# Antibody Fv variants against a DUF2237 domain-containing protein

The target is a DUF2237 domain-containing protein.

Target sequence: MTERNVLGGELEPCGTDPLTGFYRDGCCSTGPEDRGSHTICAVVTAEFLEHQRSIGNDLSTPVEQYGFPGLKPGDRWCVTAVNWLRAHEDGAAAFVVLASTHERALDVVPLAALREHAVDVPPDPGSLG

Starting Fv, with the heavy chain (HC) and light chain (LC) each numbered sequentially: VH: QVQLQESGPGLVKPSETLSLTCTVSGFSVSRSSWHWVRQAPGKGLEWLGVIFTSGSTYYNTPFTSRLTISVDTSKNQFSLKLSSVTAADTAVYYCARFEKGYLSHWGQGTLVTVSS VL: EIVLTQSPDFQSVTPKEKVTITCRASQSVQFFFHWYQQKPDQSPKLLIKHISYLDSGIPSRFSGSGSGTDFTLTINSLEAEDAATYYCQQSLEASKTFGQGTKLEIK

The predicted pose of the binder on its target:
């Protein structure tokens, strides 16, 4: 069954360099085993990365045993919905690719918050209909 | 309406410390990253540094040994200190708010002259 | 340490003329690229964000284009009030560096 994005369309790939996703398939796919809900396709920023480090989620430092290269500003990554929401509340949200963000992200984060930081939707909220 | 206003001495002697404060109104200083930018007379914009929401800082390479940016949440202010100044540090200093990838709000700027 | 290089440094222009300013980044900045306008004795003002999106209140005669490393600011029909210095900026890195500026003066 094809998974859906927050816009109601088919879930698009998030990124492959670095290779992201809970299943490391380049997509923000999710399932019962994904307890963190790695559903938001983020374009990470220096601001977001520093925020995540400060709350104990260091995404910048490589972890060699797990092949995690560390993220740099501009990388696309499937981040957990809760951590994205925390950054948004603290004024440090990453940008979001809505077409690549799984619909289950809406279980945690309002669509309006995601749209505020979207890179793949025009700034005019009315353009989506 | 977010407003930023720089304040501090307009004249600083060589070798002393330049100290400026940016007062933020209409928005909480704890909910954004804040930047300092300067412009020497007749020259272009030079980015100096940032303080993140976490309180961590990042400085432009030439200034890493001389620059300190800090936040005072109780006064809704952030500040710049630049040590060991010379005539080359004479400039208009701007504070600015970083929002969604760009510097959305700027102070009016304050001229600091380094002279004996 | 991304360096932004603008061209030209200076241009003397006539009203209603089409003006093009370029900015080249030393490495890709993706969409993390903006233009600022600074009129004499004023603070810089955001003009165009994320390559091509005009800030609120900016006239439609301004436009931005480009991708990755090569970016262009266009003023389709120059007005006298557009005499200013224009700066490009990258926001990809923590260090938010500017181009050296392009000054436009009215002939």
């Amino acid at each position: 069954m094809t998974e859906r994005n927050v816009l109601g369309g088919e879930l698009e790939p998030c990124g492959t360099d670095p290779l992201t996703g809970f299943y490391r398939d380049g997509c923000c796919s999710t399932g019962p085993e994904d307890r963190g809900s790695h559903t938001i396709c983020a374009v990470v920023t220096a601001e977001f990365l520093e925020h995540q480090r400060s709350i104990g989620n260091d995404l910048s430092t490589p972890v060699e045993q797990y092949g995690f290269p560390g993220l740099k500003p501009g990388d696309r990554w499937c981040v957990t919905a809760v951590n994205w929401l925390r950054a948004h509340e603290d004024g440090a949200a990453a940008f979001v690719v809505l077409a690549s963000t799984h619909e289950r992200a809406l279980d945690v984060v309002p669509l309006a918050a995601l749209r505020e930081h979207a890179v793949d939707v025009p700034p005019d909220p009315g353009s989506l209909g | 309406q977010v407003q930023l206003q720089e304040s501090g001495p307009g004249l600083v002697k060589p070798s002393e410390t330049l100290s400026l404060t940016c007062t933020v109104s209409g928005f909480s200083v704890s909910r954004s990253s804040w930047h300092w930018v300067r412009q020497a007379p007749g020259k272009g914009l030079e980015w100096l540094g940032v303080i993140f929401t976490s309180g961590s800082t990042y400085y432009n390479t030439p200034f890493t040994s001389r620059l300190t940016i800090s936040v005072d949440t109780s006064k809704n202010q952030f500040s710049l200190k630049l040590s060991s100044v010379t005539a080359a540090d004479t400039a208009v200093y701007y504070c600015a708010r970083f929002e969604k990838g760009y510097l959305s709000h700027w102070g009016q700027g304050t001229l600091v002259t380094v002279s004996s | 340490e991304i360096v932004l290089t603008q061209s030209p440094d200076f241009q003397s222009v006539t009203p209603k003329e089409k003006v093009t300013i370029t900015c080249r980044a030393s490495q890709s900045v993706q969409f993390f690229f903006h233009w600022y306008q600074q009129k004499p004795d004023q603070s810089p003002k955001l003009l165009i964000k994320h390559i091509s999106y005009l800030d609120s209140g900016i006239p439609s005669r301004f436009s931005g284009s480009g991708s990755g490393t090569d970016f262009t600011l266009t003023i389709n029909s120059l007005e006298a009030e557009d005499a200013a210095t224009y700066y490009c900026q990258q926001s990809l890195e923590a260090s938010k560096t500017f181009g050296q500026g392009t000054k436009l003066e009215i002939k």

All structures and effects on binding described here are inferred by computation rather than measured.

## LC L92F

The first candidate replaces LC L92, a CDR-L3 residue that rests against target P73, with phenylalanine. Computed binding goes down sharply, and the starting design remains the template, the best design so far and the base for the next edit. The variant cannot be placed on the target with confidence, so its contacts are unknown. A rigid aromatic ring may fit less well against the proline than leucine does.

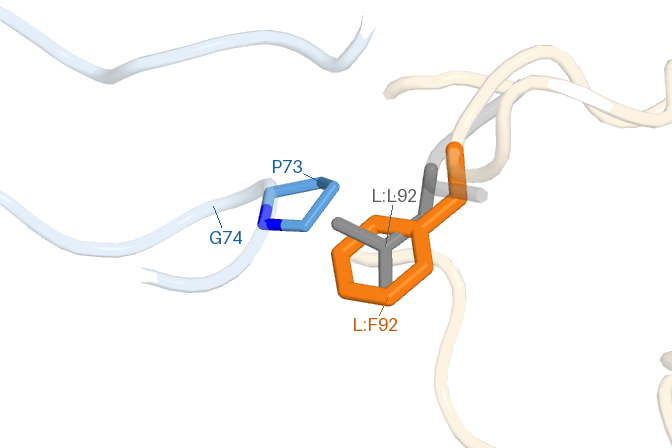
LC L92F is shown with target P73 and G74, with the old side chain in gray, the new one in orange and target residues in blue. The close-ups each come from a single predicted structure, whose polar contacts are dashed; a bond that most other predictions lack is treated as absent in the text.

## LC L92A

Alanine now takes the place of the same leucine, shortening the side chain that meets target P73. The edit is predicted to weaken binding greatly and is not kept. No reliable pose emerges, but a methyl group is probably too short to cover the proline ring. Together with the phenylalanine result, this suggests that the position needs a particular size and shape.

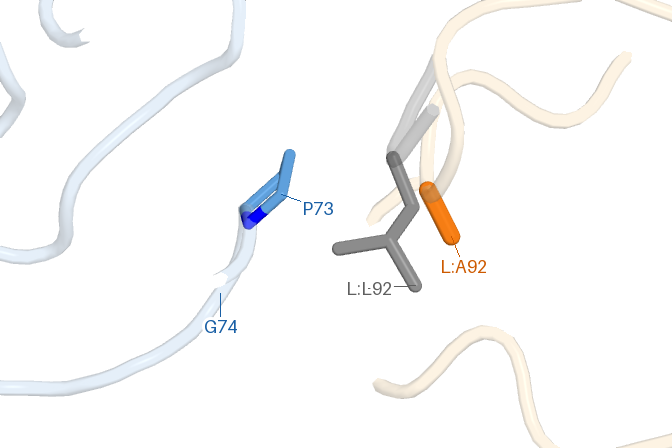
LC L92A is overlaid on the template's pose beside target P73 and G74.

## LC H50Y

In CDR-L2, LC H50 lies against target F95, and this candidate exchanges it for tyrosine. The calculation strongly disfavors the exchange, leaving the template unchanged. The modelled complex is too uncertain to assign new contacts. Although tyrosine is also aromatic, its extra length may not fit the space beside target F95.

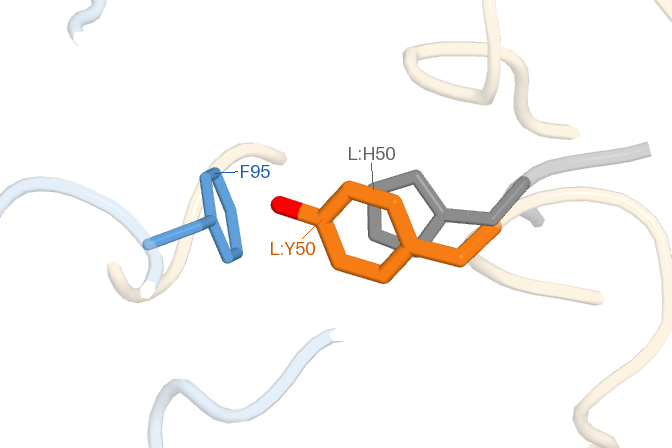
LC H50Y appears with target F95.

## LC Y53T

LC Y53, also in CDR-L2, contacts target P123 and is changed here to the smaller threonine. Computed binding stays about level, and the template keeps its tyrosine. LC T53 makes no persistent contact with the target, which suggests that the ring's contact with the proline contributes little.

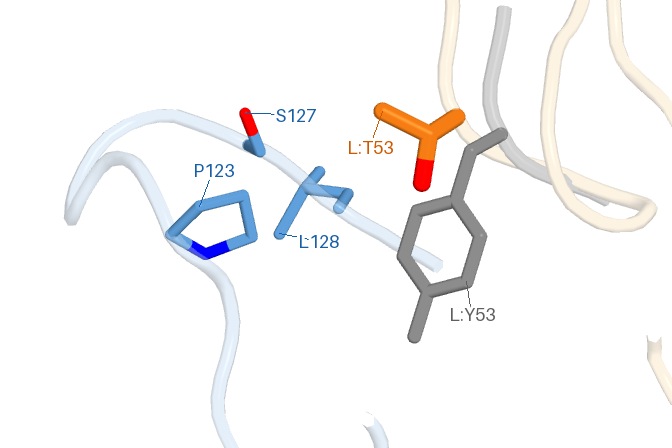
LC Y53T is drawn with target P123, S127 and L128.

## HC R31N

HC R31 in CDR-H1 donates a hydrogen bond to the backbone of target E89. This candidate substitutes the shorter, neutral asparagine. It is predicted to bind more tightly and becomes the template.

HC N31 only grazes target E89, D90 and G91, and the hydrogen bond is gone, so the contacts do not explain the gain. One possibility is that immobilizing and partly desolvating a long, charged arginine costs more than its hydrogen bond returns.

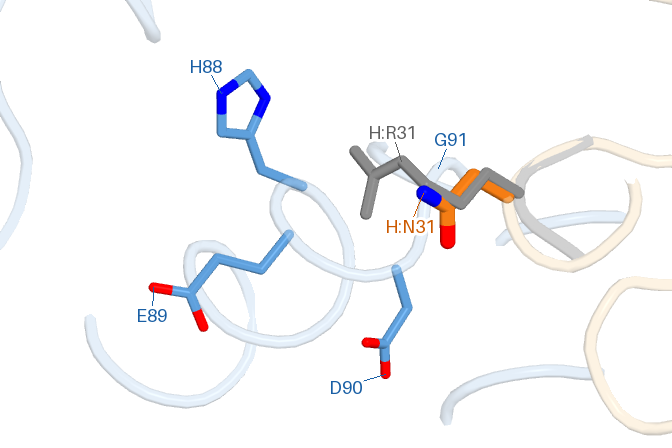
The view of HC R31N includes target H88, E89, D90 and G91.

## HC S30R

The neighboring HC S30, which brushes target D90, is changed to arginine on the template that now carries HC N31. Predicted binding is essentially unchanged, and the edit is not carried forward. Arginine could in principle pair with aspartate, but HC R30 makes only the same glancing contact with target D90. Placing opposite charges near each other does not ensure a salt bridge.

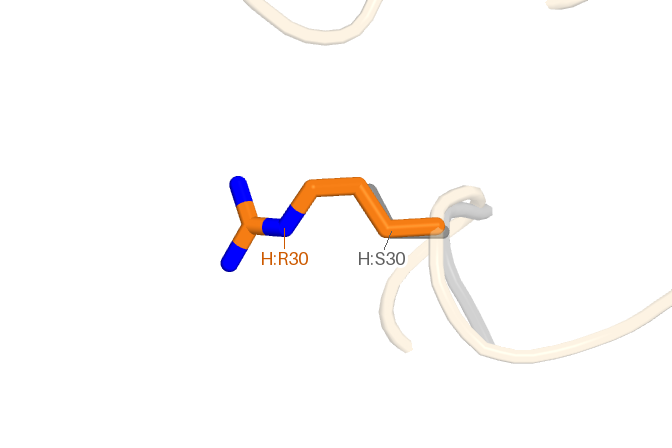
HC S30R is shown alone, with no target residue near enough to be drawn.

## LC L92D

This candidate puts aspartate at LC L92, the residue facing target P73. By the model it is far less likely to bind, so leucine stays. No dependable pose is available to inspect. Aspartate is branched like leucine but shorter and charged, and a proline ring offers little to compensate for stripping water from a carboxylate. The phenylalanine, alanine and aspartate results together point to a need for a medium-sized aliphatic side chain.

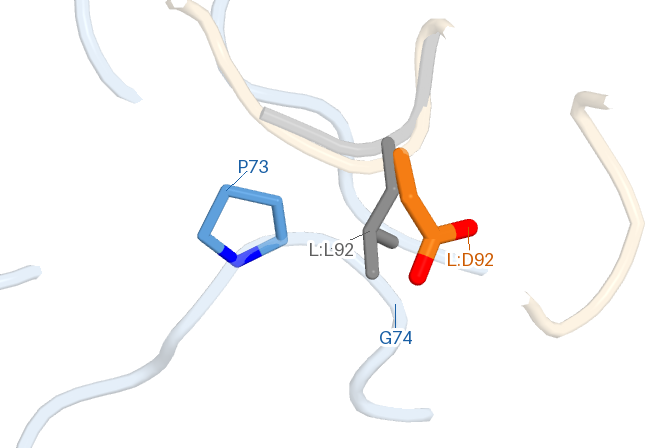
LC L92D is superimposed on the template's pose, with target P73 and G74.

## LC K96Y

LC K96 in CDR-L3 forms a salt bridge with E47, which lies in a target helix. Replacing the lysine with tyrosine is predicted to weaken binding severely, and the template stands. The variant's placement is uncertain. The likely cause is that a neutral ring cannot supply the counter-charge for target E47, although its bulk may also matter.

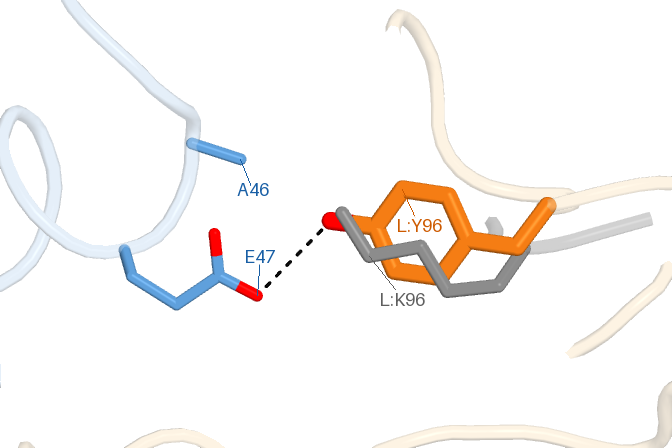
LC K96Y is shown next to target A46 and E47.

## LC Q30Y

In CDR-L1, LC Q30 sits against target G74 and hydrogen-bonds to its backbone. With tyrosine in this position, computed binding goes down steeply, and the edit is dropped. The model settles on no trustworthy arrangement of the complex. Glycine offers only backbone groups as polar partners, and the tyrosine hydroxyl probably cannot meet them in the geometry available to a flexible glutamine.

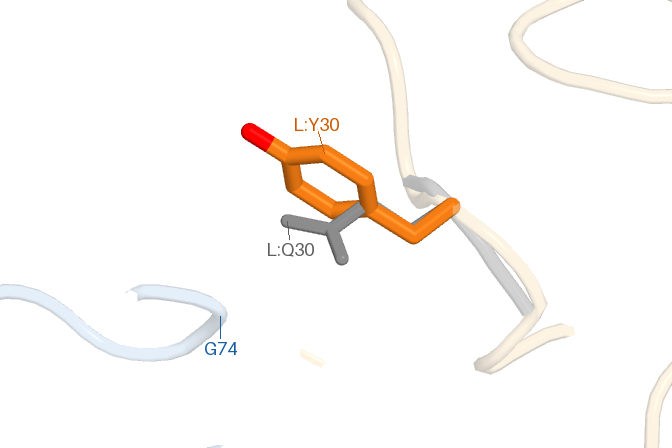
LC Q30Y is laid onto the template's pose near target G74.

## HC F52H

HC F52 in CDR-H2 lies across the helical target residues E47 and E50. This candidate replaces it with histidine, a smaller and more polar ring. The edit is heavily disfavored by the calculation and is not retained. New contacts cannot be assigned reliably. Glutamate has a nonpolar stem beneath its charged tip, and phenylalanine may cover these stems better than histidine can.

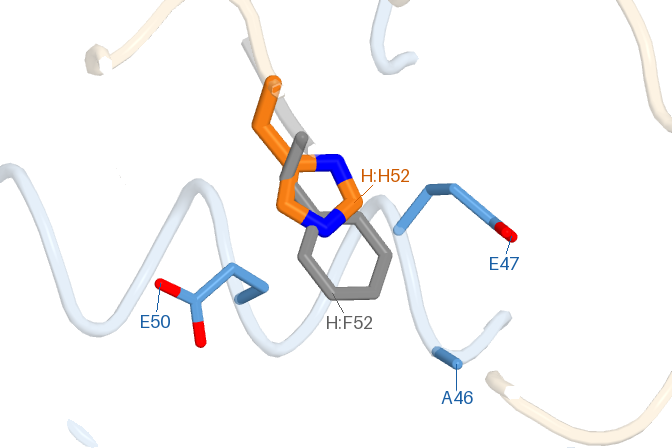
HC F52H appears with target A46, E47 and E50.

## HC F52V

Valine at HC F52 exchanges the ring over target E47 and E50 for a short, branched, nonpolar side chain. The candidate is predicted to bind much more weakly, so the template keeps phenylalanine. The pose is again unresolved. Since neither a polar ring nor a small hydrophobic group substitutes, the position appears to require a broad nonpolar surface.

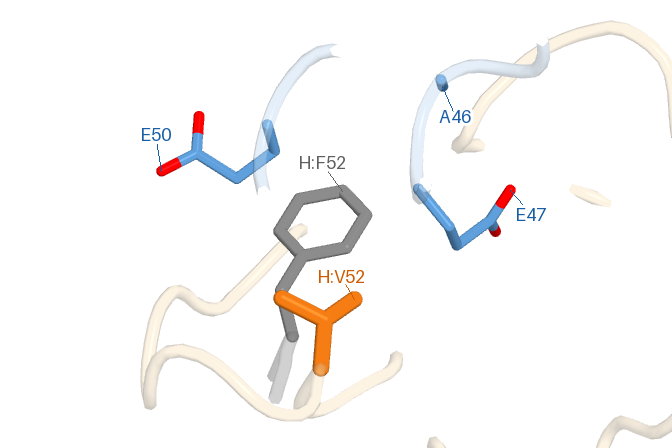
HC F52V is drawn alongside target A46, E47 and E50.

## LC Q30L

Leucine replaces LC Q30, which both contacts target G74 and bonds to its backbone. Computed binding falls a long way, and glutamine is retained. LC L30 still rests on the glycine, but its side chain cannot form a hydrogen bond. Read with the tyrosine result, this suggests that a well-placed amide matters here and that packing alone is insufficient.

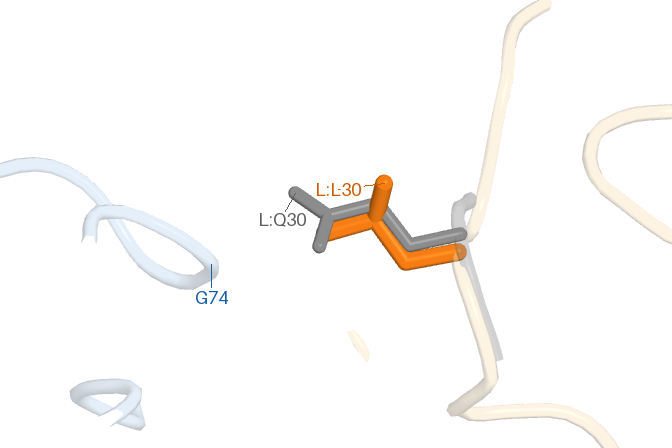
LC Q30L is shown with target G74.

## HC G101E

HC G101 in CDR-H3 makes only marginal contact with target F95, and this candidate changes it to glutamate. The edit is predicted to strengthen binding greatly, and it joins HC R31N in the template.

HC E101 packs against target T45 and F95. It also brings its negative charge close to target E47, and the neighboring HC K100 loses its salt bridge with target E116. The added packing apparently outweighs both costs, perhaps because the side chain fills space that glycine leaves empty. This candidate does not establish whether the charge itself is useful.

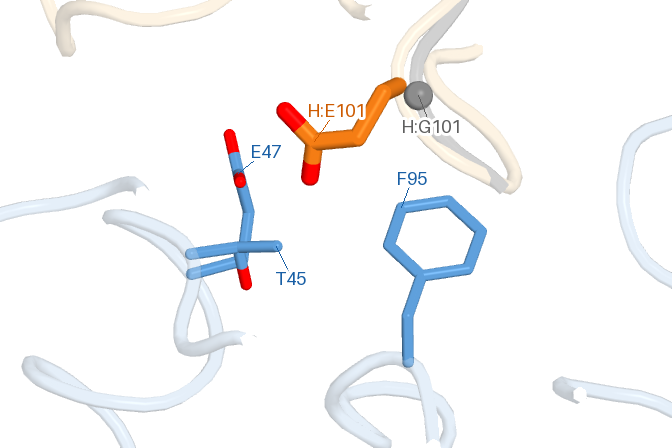
The view of HC G101E includes target T45, E47 and F95.

## LC E93G

LC E93 in CDR-L3 has no stable contact with the target and is changed to glycine. By the model, this candidate is less likely to bind than the template, and it is set aside. LC G93 lightly touches target A46 and P73, which does not account for the decline. Glycine may loosen the loop that presents LC L92 and LC K96.

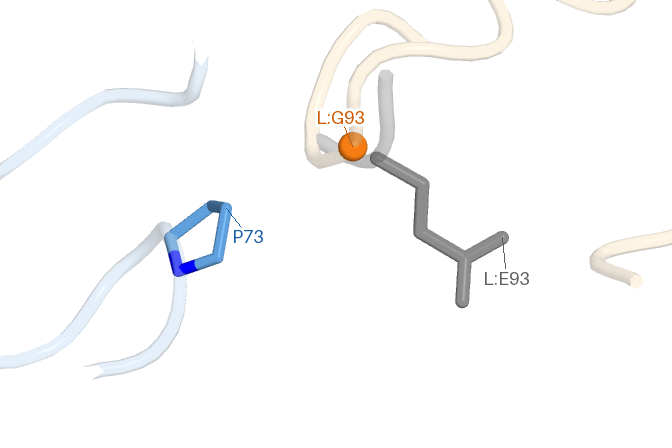
LC E93G appears beside target P73.

## LC Y53T with HC N31 and E101

Threonine replaces LC Y53 again, this time in a template where the tyrosine contacts target L128. The calculation shows no clear preference, and tyrosine stays. As before, LC T53 has no lasting contact with the target, while HC K100 regains its salt bridge with target E116. These changes may offset each other, or the ring may simply contribute little in either background.

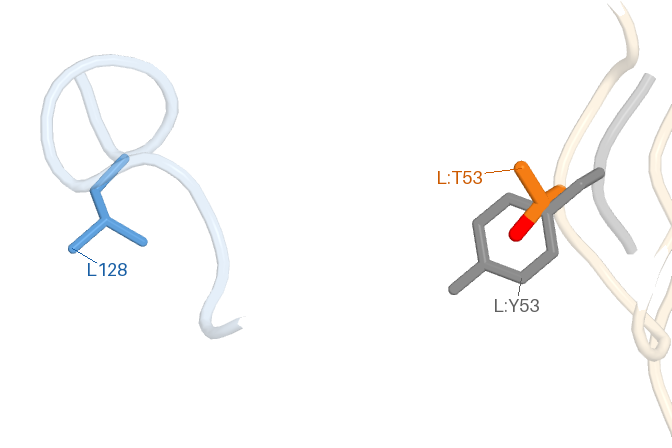
LC Y53T is drawn with target L128.

## HC F98L

HC F98 in CDR-H3 lies against target E47, and this candidate substitutes leucine. Computed binding goes up, and the edit enters the template.

HC L98 keeps the contact with target E47. Elsewhere, HC K100 now packs against target F95, and the framework residue LC K49 gains a hydrogen bond to the backbone of target G129. Because the added contacts arise at other positions, the smaller side chain may act indirectly, letting CDR-H3 and the adjacent LC surface settle closer to the target.

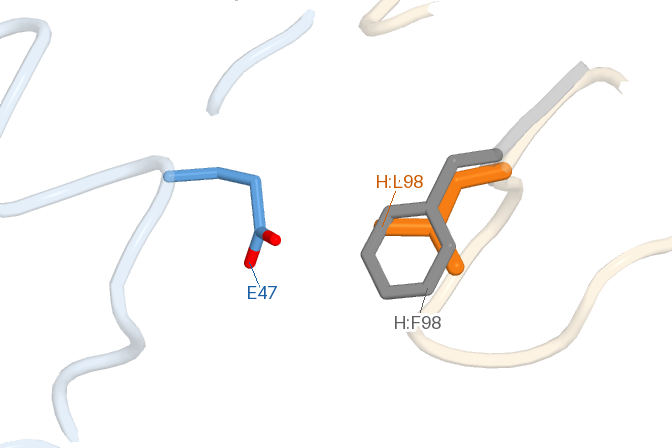
HC F98L is shown next to target E47.

## LC F32W

LC F32 in CDR-L1 nestles among target V43, T45, G74 and F95, and this candidate enlarges it to tryptophan. The variant is predicted to bind far more weakly, and the template is unchanged.

LC W32 still contacts target V43 and F95 but no longer T45 or G74. LC Q30 loses both its packing and its hydrogen bond with target G74, and LC F31 loses contact with target V43. New contacts of HC F52 with target A46 and of LC Y53 with target P123 do not compensate. The larger ring probably pushes CDR-L1 out of a close fit.

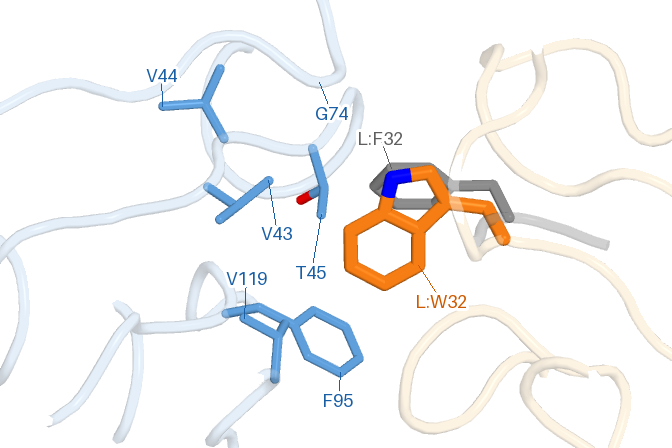
LC F32W appears with target V43, V44, T45, G74, F95 and V119.

## The best-ranked design

The best design in the series carries HC R31N, HC G101E and HC F98L, with an unchanged LC. Its interface is modelled with confidence, and it is predicted to bind much more tightly than the starting Fv.

Final sequence: VH: QVQLQESGPGLVKPSETLSLTCTVSGFSVSNSSWHWVRQAPGKGLEWLGVIFTSGSTYYNTPFTSRLTISVDTSKNQFSLKLSSVTAADTAVYYCARLEKEYLSHWGQGTLVTVSS VL: EIVLTQSPDFQSVTPKEKVTITCRASQSVQFFFHWYQQKPDQSPKLLIKHISYLDSGIPSRFSGSGSGTDFTLTINSLEAEDAATYYCQQSLEASKTFGQGTKLEIK

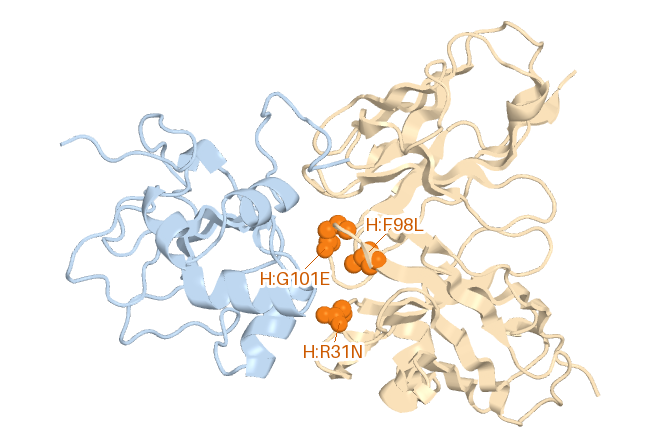
The whole final complex shows the target in pale blue and the binder in pale orange, with the side chains from HC R31N, F98L and G101E as orange spheres.

## What the predictions favor against this target

The predictions favor closely fitted packing around target V43, T45 and F95. The rings of LC F31, F32 and H50 cover this patch, joined by HC K100 and E101, and glutamate is strongly preferred to glycine at HC 101. Nearby, target P73 is best matched by a medium-sized aliphatic residue at LC 92, and the backbone of target G74 by a glutamine amide at LC 30.

At the target helix bearing E47 and E50, the favored binder combines nonpolar cover with polar partners. Phenylalanine at HC 52 and leucine at HC 98 provide the cover, and lysine at LC 96 supplies the counter-charge. HC S54 and S56 hydrogen-bond to target E50, and HC S56 also to target R53. At the end of the target chain, LC H50 bonds to the backbone of target L128, while LC K49 and HC Y102 bond to that of target G129. The value of these hydrogen bonds is not tested separately.

Elsewhere, the calculation prefers asparagine to arginine at HC 31 and is indifferent to the edits tried at HC 30 and LC 53. It disfavors larger rings at LC 32 and LC 50, a smaller side chain at HC 52, and an aromatic, very small or acidic residue at LC 92. It also argues against removing the LC 30 amide, replacing the LC 96 lysine with tyrosine, or placing glycine at LC 93.